# Reading a minibinder's interface with FliW

The starting design is a 79-residue minibinder that lays its third strand along the target, supported by its fourth strand and first helix. The target is the flagellar assembly protein FliW from a Gemmatimonadota bacterium.

Target sequence: MSAATIPLPLDLTFESHLFGTLTVPRQDIVTFPDGIPGFEEYQRFTLLPTSAAGLYWLQSVQEAALAFLVVECRRIAPSAWPAHPTALAIVTLPAGRGPASANLQAPILIDPVLTTGRQLIAPESAWGTTHAFDLTALVPAA

Starting design: MGVRVERDFDDPDSVTLRAFVSFEGGPSLSEAFRAAQSEAERHFEEFLEEHAGEFRAVNTTIRLLDDGVEVVYYAKRIA

The two are predicted to dock like this:
């Protein structure tokens, strides 16, 4: 069998400091052509589910230490971003007791057909950068 | 447990605040995270207040490094 007849692997294997060695289908890799602001050297990510529905880790496939916790905007603010019903917001976990917060002003938008992502930064919107919500109120994932 | 906090203004339109706690003193992952996050929140809130109206928070993340935990806050200058 020559190299010309061997297809590219359908899966990507990479390291995550949160999850160890992972293998995901290549179609689950989301490319951010413009990067995520502040982290532009890391353009390829994958969404990894958590035990809560609509809460994911956006894990870099290029840097094992880098992941963003994200939540579907509509689960914590049903009227947020109606033109983007699958928009995700980056979550900040509390240091102690207290609510988590999400940046609803700067959602992450993923195109599932192109498997590309971008971050829309909308400082003129009605949404804040520290929208409080209760992580424990999220429904368990099926 | 000591928390090292740094601010980087290498780009005049952006700031990165990093709070790092090493595992070398013996803290668990959860202890290191709570300390780093607590100090990062405090310093970042102070930064935003000191520069009221100049910067807007954009992204935060947690970096689990081999030797510690780093909490990162990124802000951009409002145009």
């Amino acid at each position: 069998m020559s190299a010309a007849t061997i297809p590219l692997p359908l899966d990507l294997t990479f390291e995550s400091h949160l999850f160890g060695t992972l293998t995901v289908p290549r179609q689950d890799i989301v490319t951010f052509p413009d990067g995520i602001p502040g982290f532009e050297e890391y353009q390829r990510f994958t969404l990894l589910p958590t035990s809560a529905a609509g809460l994911y880790w956006l894990q870099s496939v290029q840097e094992a230490a880098l992941a963003f916790l994200v939540v579907e905007c509509r689960r914590i603010a049903p009227s947020a971003w109606p033109a983007h019903p699958t928009a995700l917001a980056i979550v900040t976990l509390p240091a102690g007791r207290g609510p988590a917060s999400a940046n609803l002003q700067a959602p992450i938008l993923i195109d599932p057909v192109l498997t590309t992502g971008r971050q829309l930064i909308a400082p003129e919107s009605a949404w804040g950068t520290t929208h409080a919500f209760d992580l424990t109120a999220l429904v368990p994932a099926a | 447990m000591g928390v090292r906090v740094e601010r980087d203004f290498d780009d005049p339109d952006s700031v990165t605040l990093r709070a790092f706690v090493s595992f070398e003193g013996g803290p668990s992952l959860s202890e290191a995270f709570r300390a780093a996050q607590s100090e990062a929140e405090r310093h970042f809130e102070e930064f935003l207040e000191e520069h009221a109206g100049e910067f807007r928070a954009v992204n935060t993340t947690i970096r689990l490094l081999d030797d510690g935990v780093e909490v990162v806050y990124y802000a951009k200058r409002i145009a």

On the binder's third strand, V58 and L64 make backbone hydrogen bonds to the target, while T61 rests against target F39, L66 and F68. The helix meets the target loop from L93 to A95.

Every structure and outcome here comes from computation, not from an assay. Each step mutates the working design, meaning the best one so far, and is compared with it.

## The strands and the helix beside them

Q: Could you tell me whether Y74I improves the binder's predicted affinity?

A: No, predicted affinity drops sharply. Y74, on the fourth strand, lies against target P37 and G38, and the variant has no reliable pose. A flat ring probably covers this proline and glycine surface in a way that the shorter, branched isoleucine cannot.

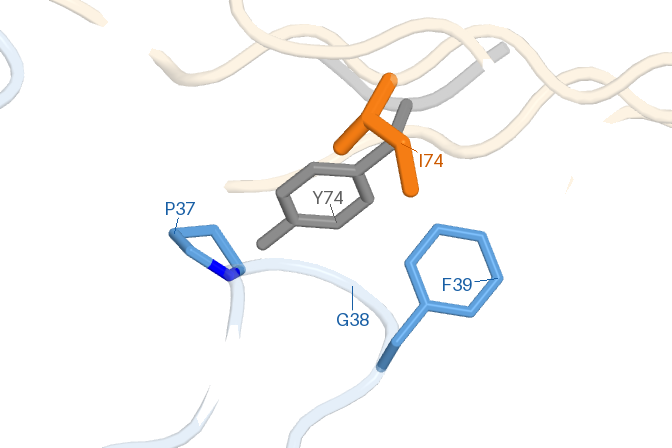
Y74I beside target P37, G38 and F39, with the old side chain gray, the new one orange and target residues blue. Throughout, dashed lines are the polar contacts of just the one model drawn; the text counts only contacts that most of the models share.

Q: Does the variant with R34L and L64R show enhanced predicted affinity over the working design?

A: No, predicted affinity is diminished. Helix residue R34 touches target A95, while L64 lies against target H17 and L18 and bonds through its backbone to H17 and A65. The variant cannot be placed with confidence. A charge may suit the leucine's site poorly, but either mutation could be responsible.

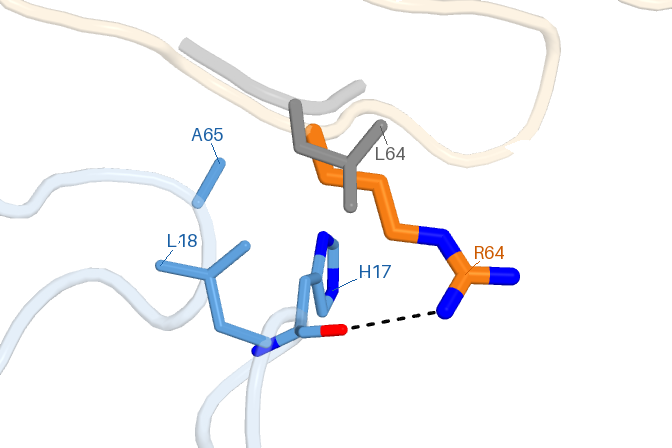
L64R beside target H17, L18 and A65.

Q: Should I expect E41M to leave binding intact, or change it?

A: Expect a change for the worse. E41, on the helix, only grazes target L93, P94 and A95, yet methionine leaves the pose uncertain. Such faint contacts do not explain the loss.

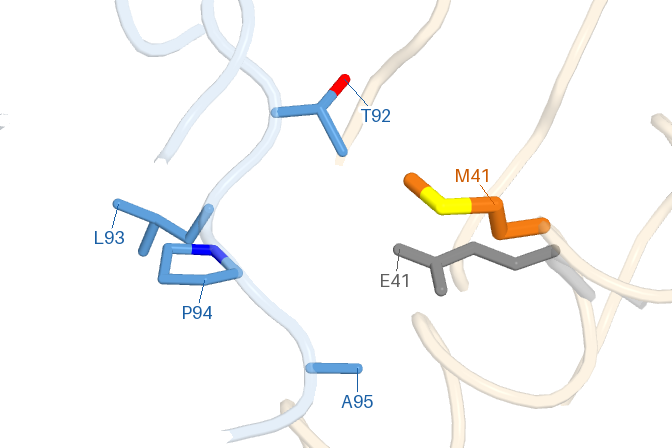
E41M near target T92 through A95.

Q: What does V15F do to predicted binding?

A: It enhances predicted binding, and F15 enters the working design. Neither valine nor phenylalanine at this second-strand position keeps a steady contact with the target. The larger side chain may improve the binder's own packing, though the contacts cannot show that.

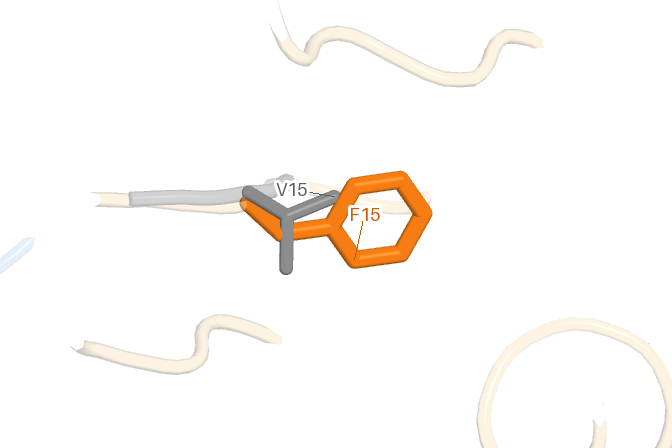
V15F, with no target residue close enough to draw.

Q: Does Q37E leave predicted affinity intact?

A: No, predicted affinity drops steeply. Helix residue Q37 hydrogen-bonds to the backbone of target L93 and leans on A95, whereas the variant finds no dependable pose. Glutamate has nearly the same shape but is charged and cannot donate a hydrogen bond, which suggests that the neutral amide matters.

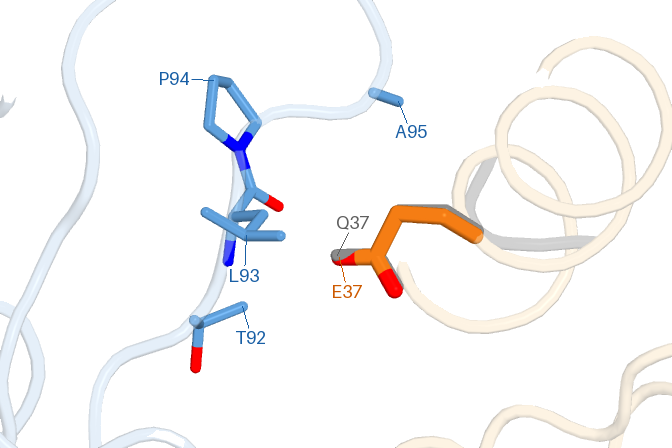
Q37E beside target T92 through A95.

Q: Would E41V hurt how the modelled binder sticks to the target?

A: Yes, it is predicted to hurt. Valine gives up the glutamate's light touch on target L93 and A95. Elsewhere, binder T60 trades its hydrogen bond to target T92 for simple packing, and binder Y73 also meets T92. That lost bond may contribute to the decline.

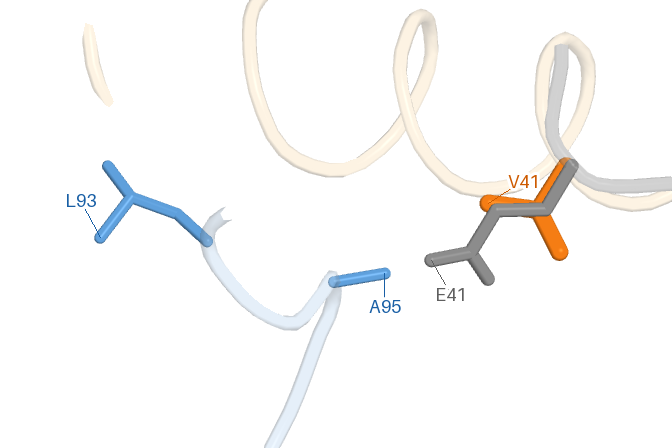
E41V near target L93 and A95.

Q: Can you tell me whether V72W improves predicted affinity?

A: No, predicted affinity falls a long way. V72, on the fourth strand, sits against target F39, and the tryptophan variant has no trustworthy placement. A space that suits valine is probably too tight for a double ring.

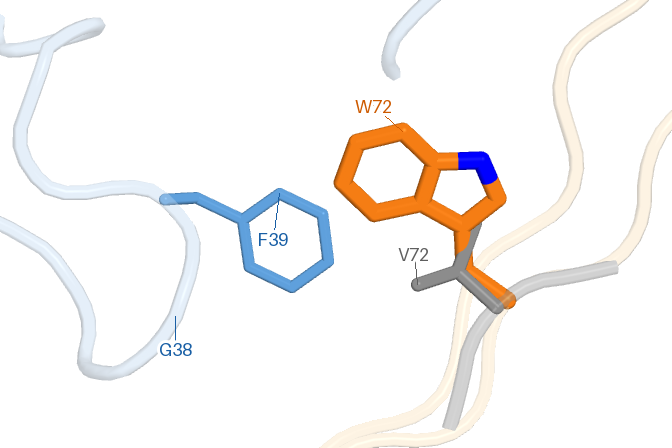
V72W beside target G38 and F39.

Q: Does the variant with F33M and I62L show enhanced computed affinity?

A: No, computed affinity is greatly diminished. On the helix, methionine keeps the phenylalanine's contact with target L93. On the third strand, I62 brushes target A65, A67 and L93, while L62 brushes target W57, A65, L66 and A67. Losing a rigid ring or a strand-favoring isoleucine could matter, but this step cannot separate them.

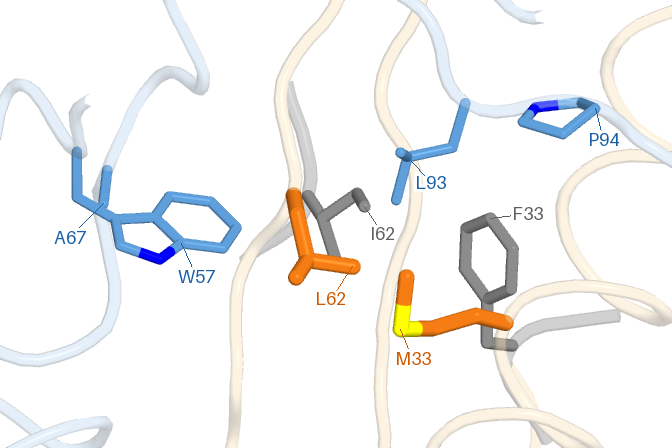
F33M and I62L with target W57, A67, L93 and P94.

Q: Should I expect E41I to preserve binding, or change it?

A: Expect a large change for the worse. Glutamate skims target L93 and A95, isoleucine skims only A95, and binder Y73 gains contact with target T92. These small shifts hardly explain the result. Since methionine and valine also lose ground, this helix position may prefer a charged side chain to a hydrophobic one.

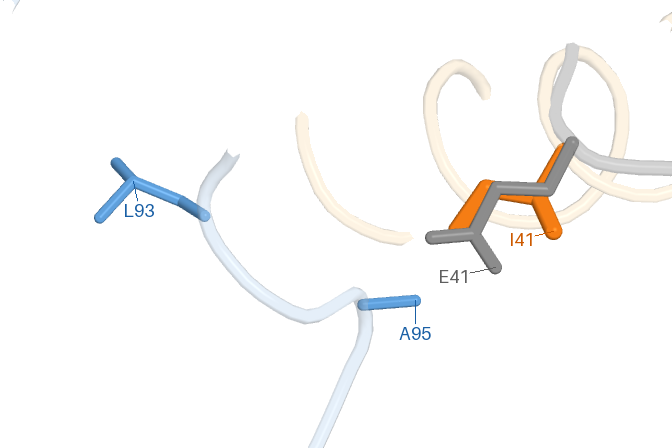
E41I near target L93 and A95.

## The third strand and the polar contacts around it

Q: What do T60V and L64M together do to predicted binding?

A: They impair predicted binding. Valine still touches target T92 but lacks the hydroxyl with which T60 bonds to it. M64 keeps the backbone bonds to target H17 and A65, while its packing moves from H17 to L18. The missing hydroxyl is a plausible cause, though neither mutation is tested alone.

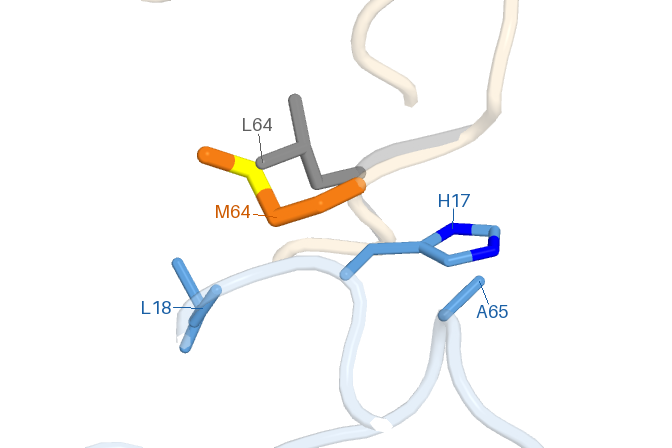
L64M beside target H17, L18 and A65.

Q: Does Q37V leave computed affinity intact?

A: No, computed affinity drops. Valine keeps the helix against target A95 but loses the bond to the L93 backbone. Added packing, of binder R56 against target Q105 and T129 and of binder T60 against target T92, does not compensate. As with glutamate, the glutamine's hydrogen bond seems to be missed.

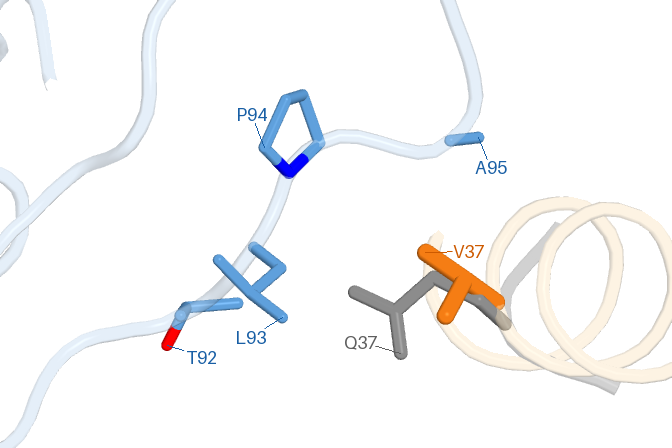
Q37V beside target T92 through A95.

Q: Would Q37K with N59L hurt the binder's modelled hold on the target?

A: Yes, the pair is predicted to hurt badly, and the pose becomes unreliable. Q37 bonds to the backbone of target L93, while third-strand N59 bonds to the target's P37 backbone and Q119 and touches I90. Leucine's side chain cannot hydrogen-bond, and lysine differs from glutamine in reach and charge, so both mutations may contribute.

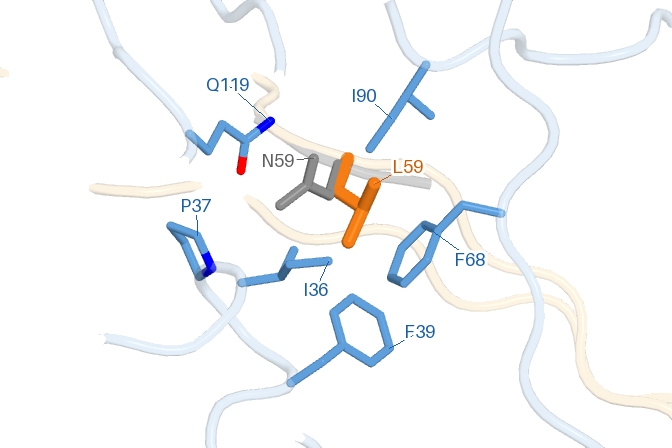
N59L laid onto the earlier design's pose, among target P37, F68, I90 and Q119.

Q: Could you say whether L65I improves predicted affinity?

A: No, predicted affinity drops heavily. Binder L65, at the end of the third strand, makes only glancing contact with target H17 and A65, yet the variant has no convincing pose. Isoleucine branches closer to the backbone, but the contacts do not explain so large a loss.

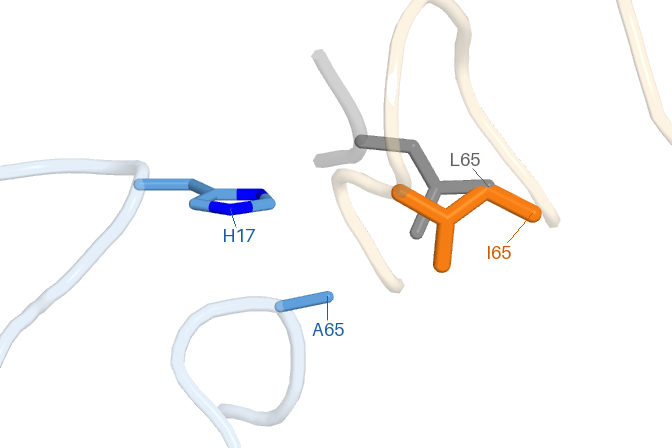
L65I near target H17 and A65.

Q: Does the variant with T60S and R63M show enhanced predicted affinity over the working design?

A: Yes, predicted affinity is greatly enhanced, and both third-strand mutations are carried forward. Serine preserves the hydrogen bond to target T92. R63 rests on target A65, whereas methionine reaches both A65 and L66, a nonpolar patch that plausibly prefers an uncharged chain. The gain comes even though binder N59 loses contact with target I90, and binder T61 with target L66. This step alone cannot divide the credit.

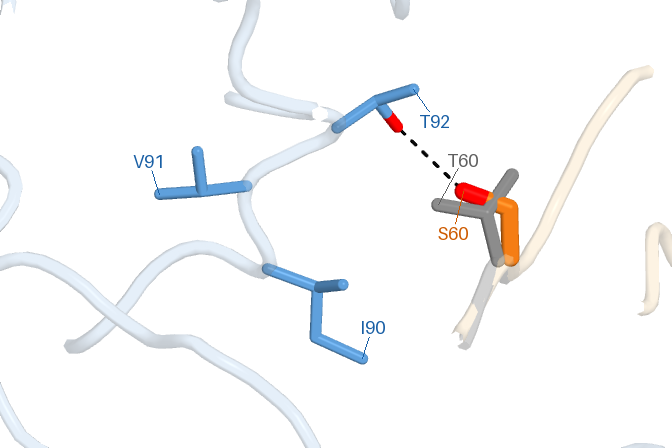
T60S beside target I90, V91 and T92.

## The length of the third strand and its flanking loops

Q: Should I expect R56I to leave binding as it is, or change it?

A: Expect a change for the better, and I56 joins the working design. R56, at the start of the third strand, bonds to target Q105 and touches P123. Isoleucine gives up that bond and nestles among target Q105, I121, P123 and T129.

Binder A57 gains a backbone bond to target N103, and binder N59 and Y73 meet target F68 and T92 respectively, although binder D66 loses a bond to target H17. A compact, hydrophobic residue that favors strands probably seats this end more snugly.

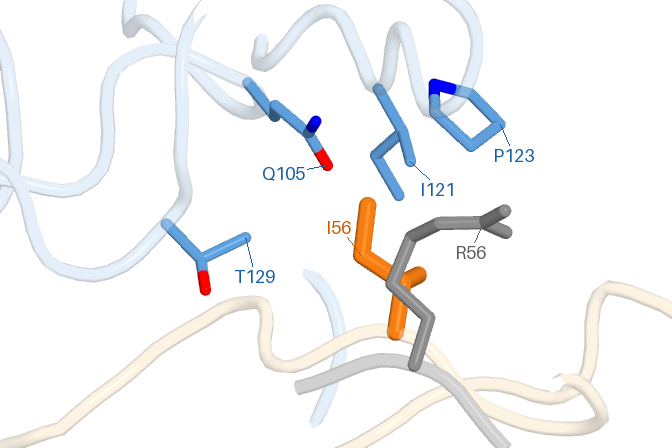
R56I among target Q105, I121, P123 and T129.

Q: What does N59D do to computed binding?

A: It severely impairs computed binding. N59 bonds to the target's P37 backbone and Q119 and lies against F68, while the aspartate variant cannot be reliably positioned. Aspartate cannot donate a hydrogen bond to a backbone carbonyl, and its charge is probably costly in these largely hydrophobic surroundings. Leucine, tried earlier, also lacks that donor.

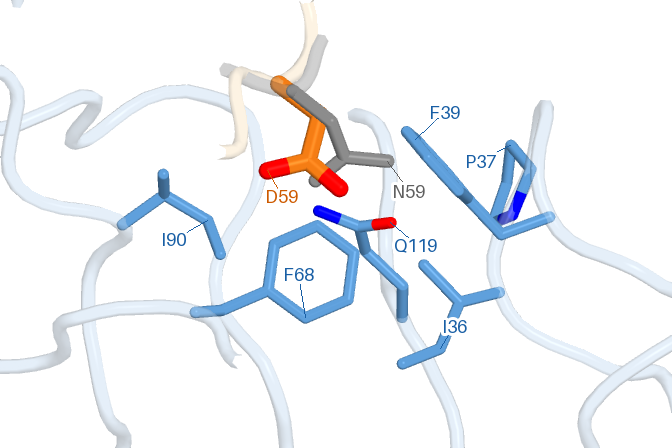
N59D laid onto the earlier design's pose, among target P37, F68, I90 and Q119.

Q: Do E41D and M63P leave predicted affinity intact?

A: No, predicted affinity drops sharply. Aspartate grazes only target A95, where glutamate also reaches L93 and P94. Proline keeps the methionine's contact with target A65 but loses L66. Binder V58 and L64 also lose their packing against target P37 and H17 respectively. Proline may distort the strand, though the helix mutation could share the blame.

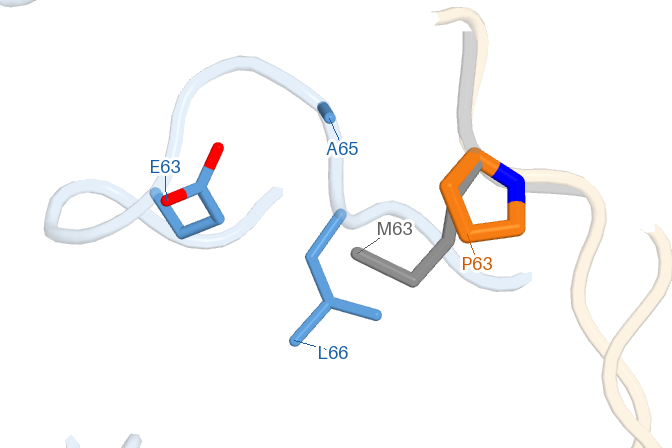
M63P beside target E63, A65 and L66.

Q: Would G53D with D66E hurt how the modelled binder sticks?

A: No, no real effect is predicted, and the working design stays as it is. Both positions lie in binder loops. Position 53 has no lasting target contact before or after, and either acid at position 66 merely brushes target H17, which may explain the tolerance.

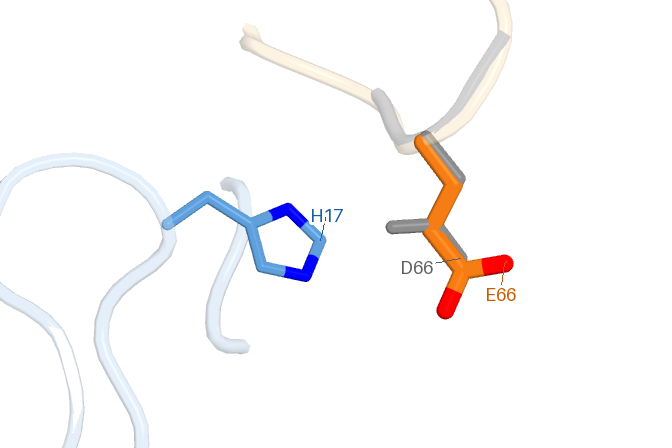
D66E near target H17.

Q: Would you tell me whether S60T improves predicted affinity?

A: No, predicted affinity is about steady, so S60 stays. Threonine keeps the hydrogen bond to target T92 and adds packing against it, without clear benefit. Since undoing T60S changes so little, R63M probably supplies most of the pair's earlier gain.

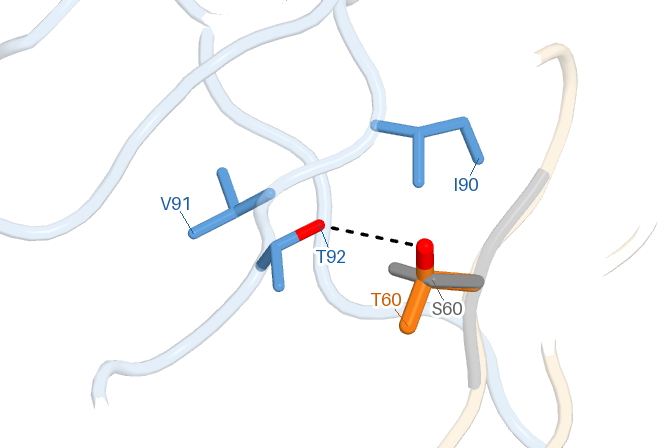
S60T beside target I90, V91 and T92.

## The interface as a whole

The best design overall carries V15F, R56I, T60S and R63M, and is predicted to bind far better than the start, with a confidently modelled interface.

Final design: MGVRVERDFDDPDSFTLRAFVSFEGGPSLSEAFRAAQSEAERHFEEFLEEHAGEFIAVNSTIMLLDDGVEVVYYAKRIA

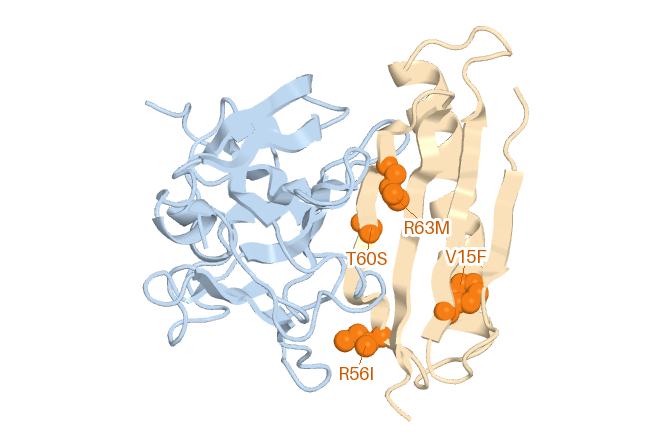
The final complex, with the target pale blue, the binder pale orange and the side chains that differ from the start as orange spheres.

The predictions favor a third strand held by backbone hydrogen bonds, from binder A57 and V58 to target N103 and from binder L64 to target H17. Along it they favor isoleucine at 56, facing target I121 and P123, and probably methionine at 63, facing target A65 and L66. Between these, they favor a neutral amide at 59 and a small hydroxyl side chain at 60. Binder T61 sits against the target's aromatic residues, though no step tests it.

Around that strand, the predictions favor glutamine at binder position 37 to bond with the target backbone, a small hydrophobic residue at 72 and an aromatic ring at 74. They also favor F15, E41 and L65 in the binder, for reasons the contacts leave open. They argue against acids in place of the amides at 37 and 59, great bulk at 72, hydrophobic replacements at 41 and, less certainly, proline within the third strand.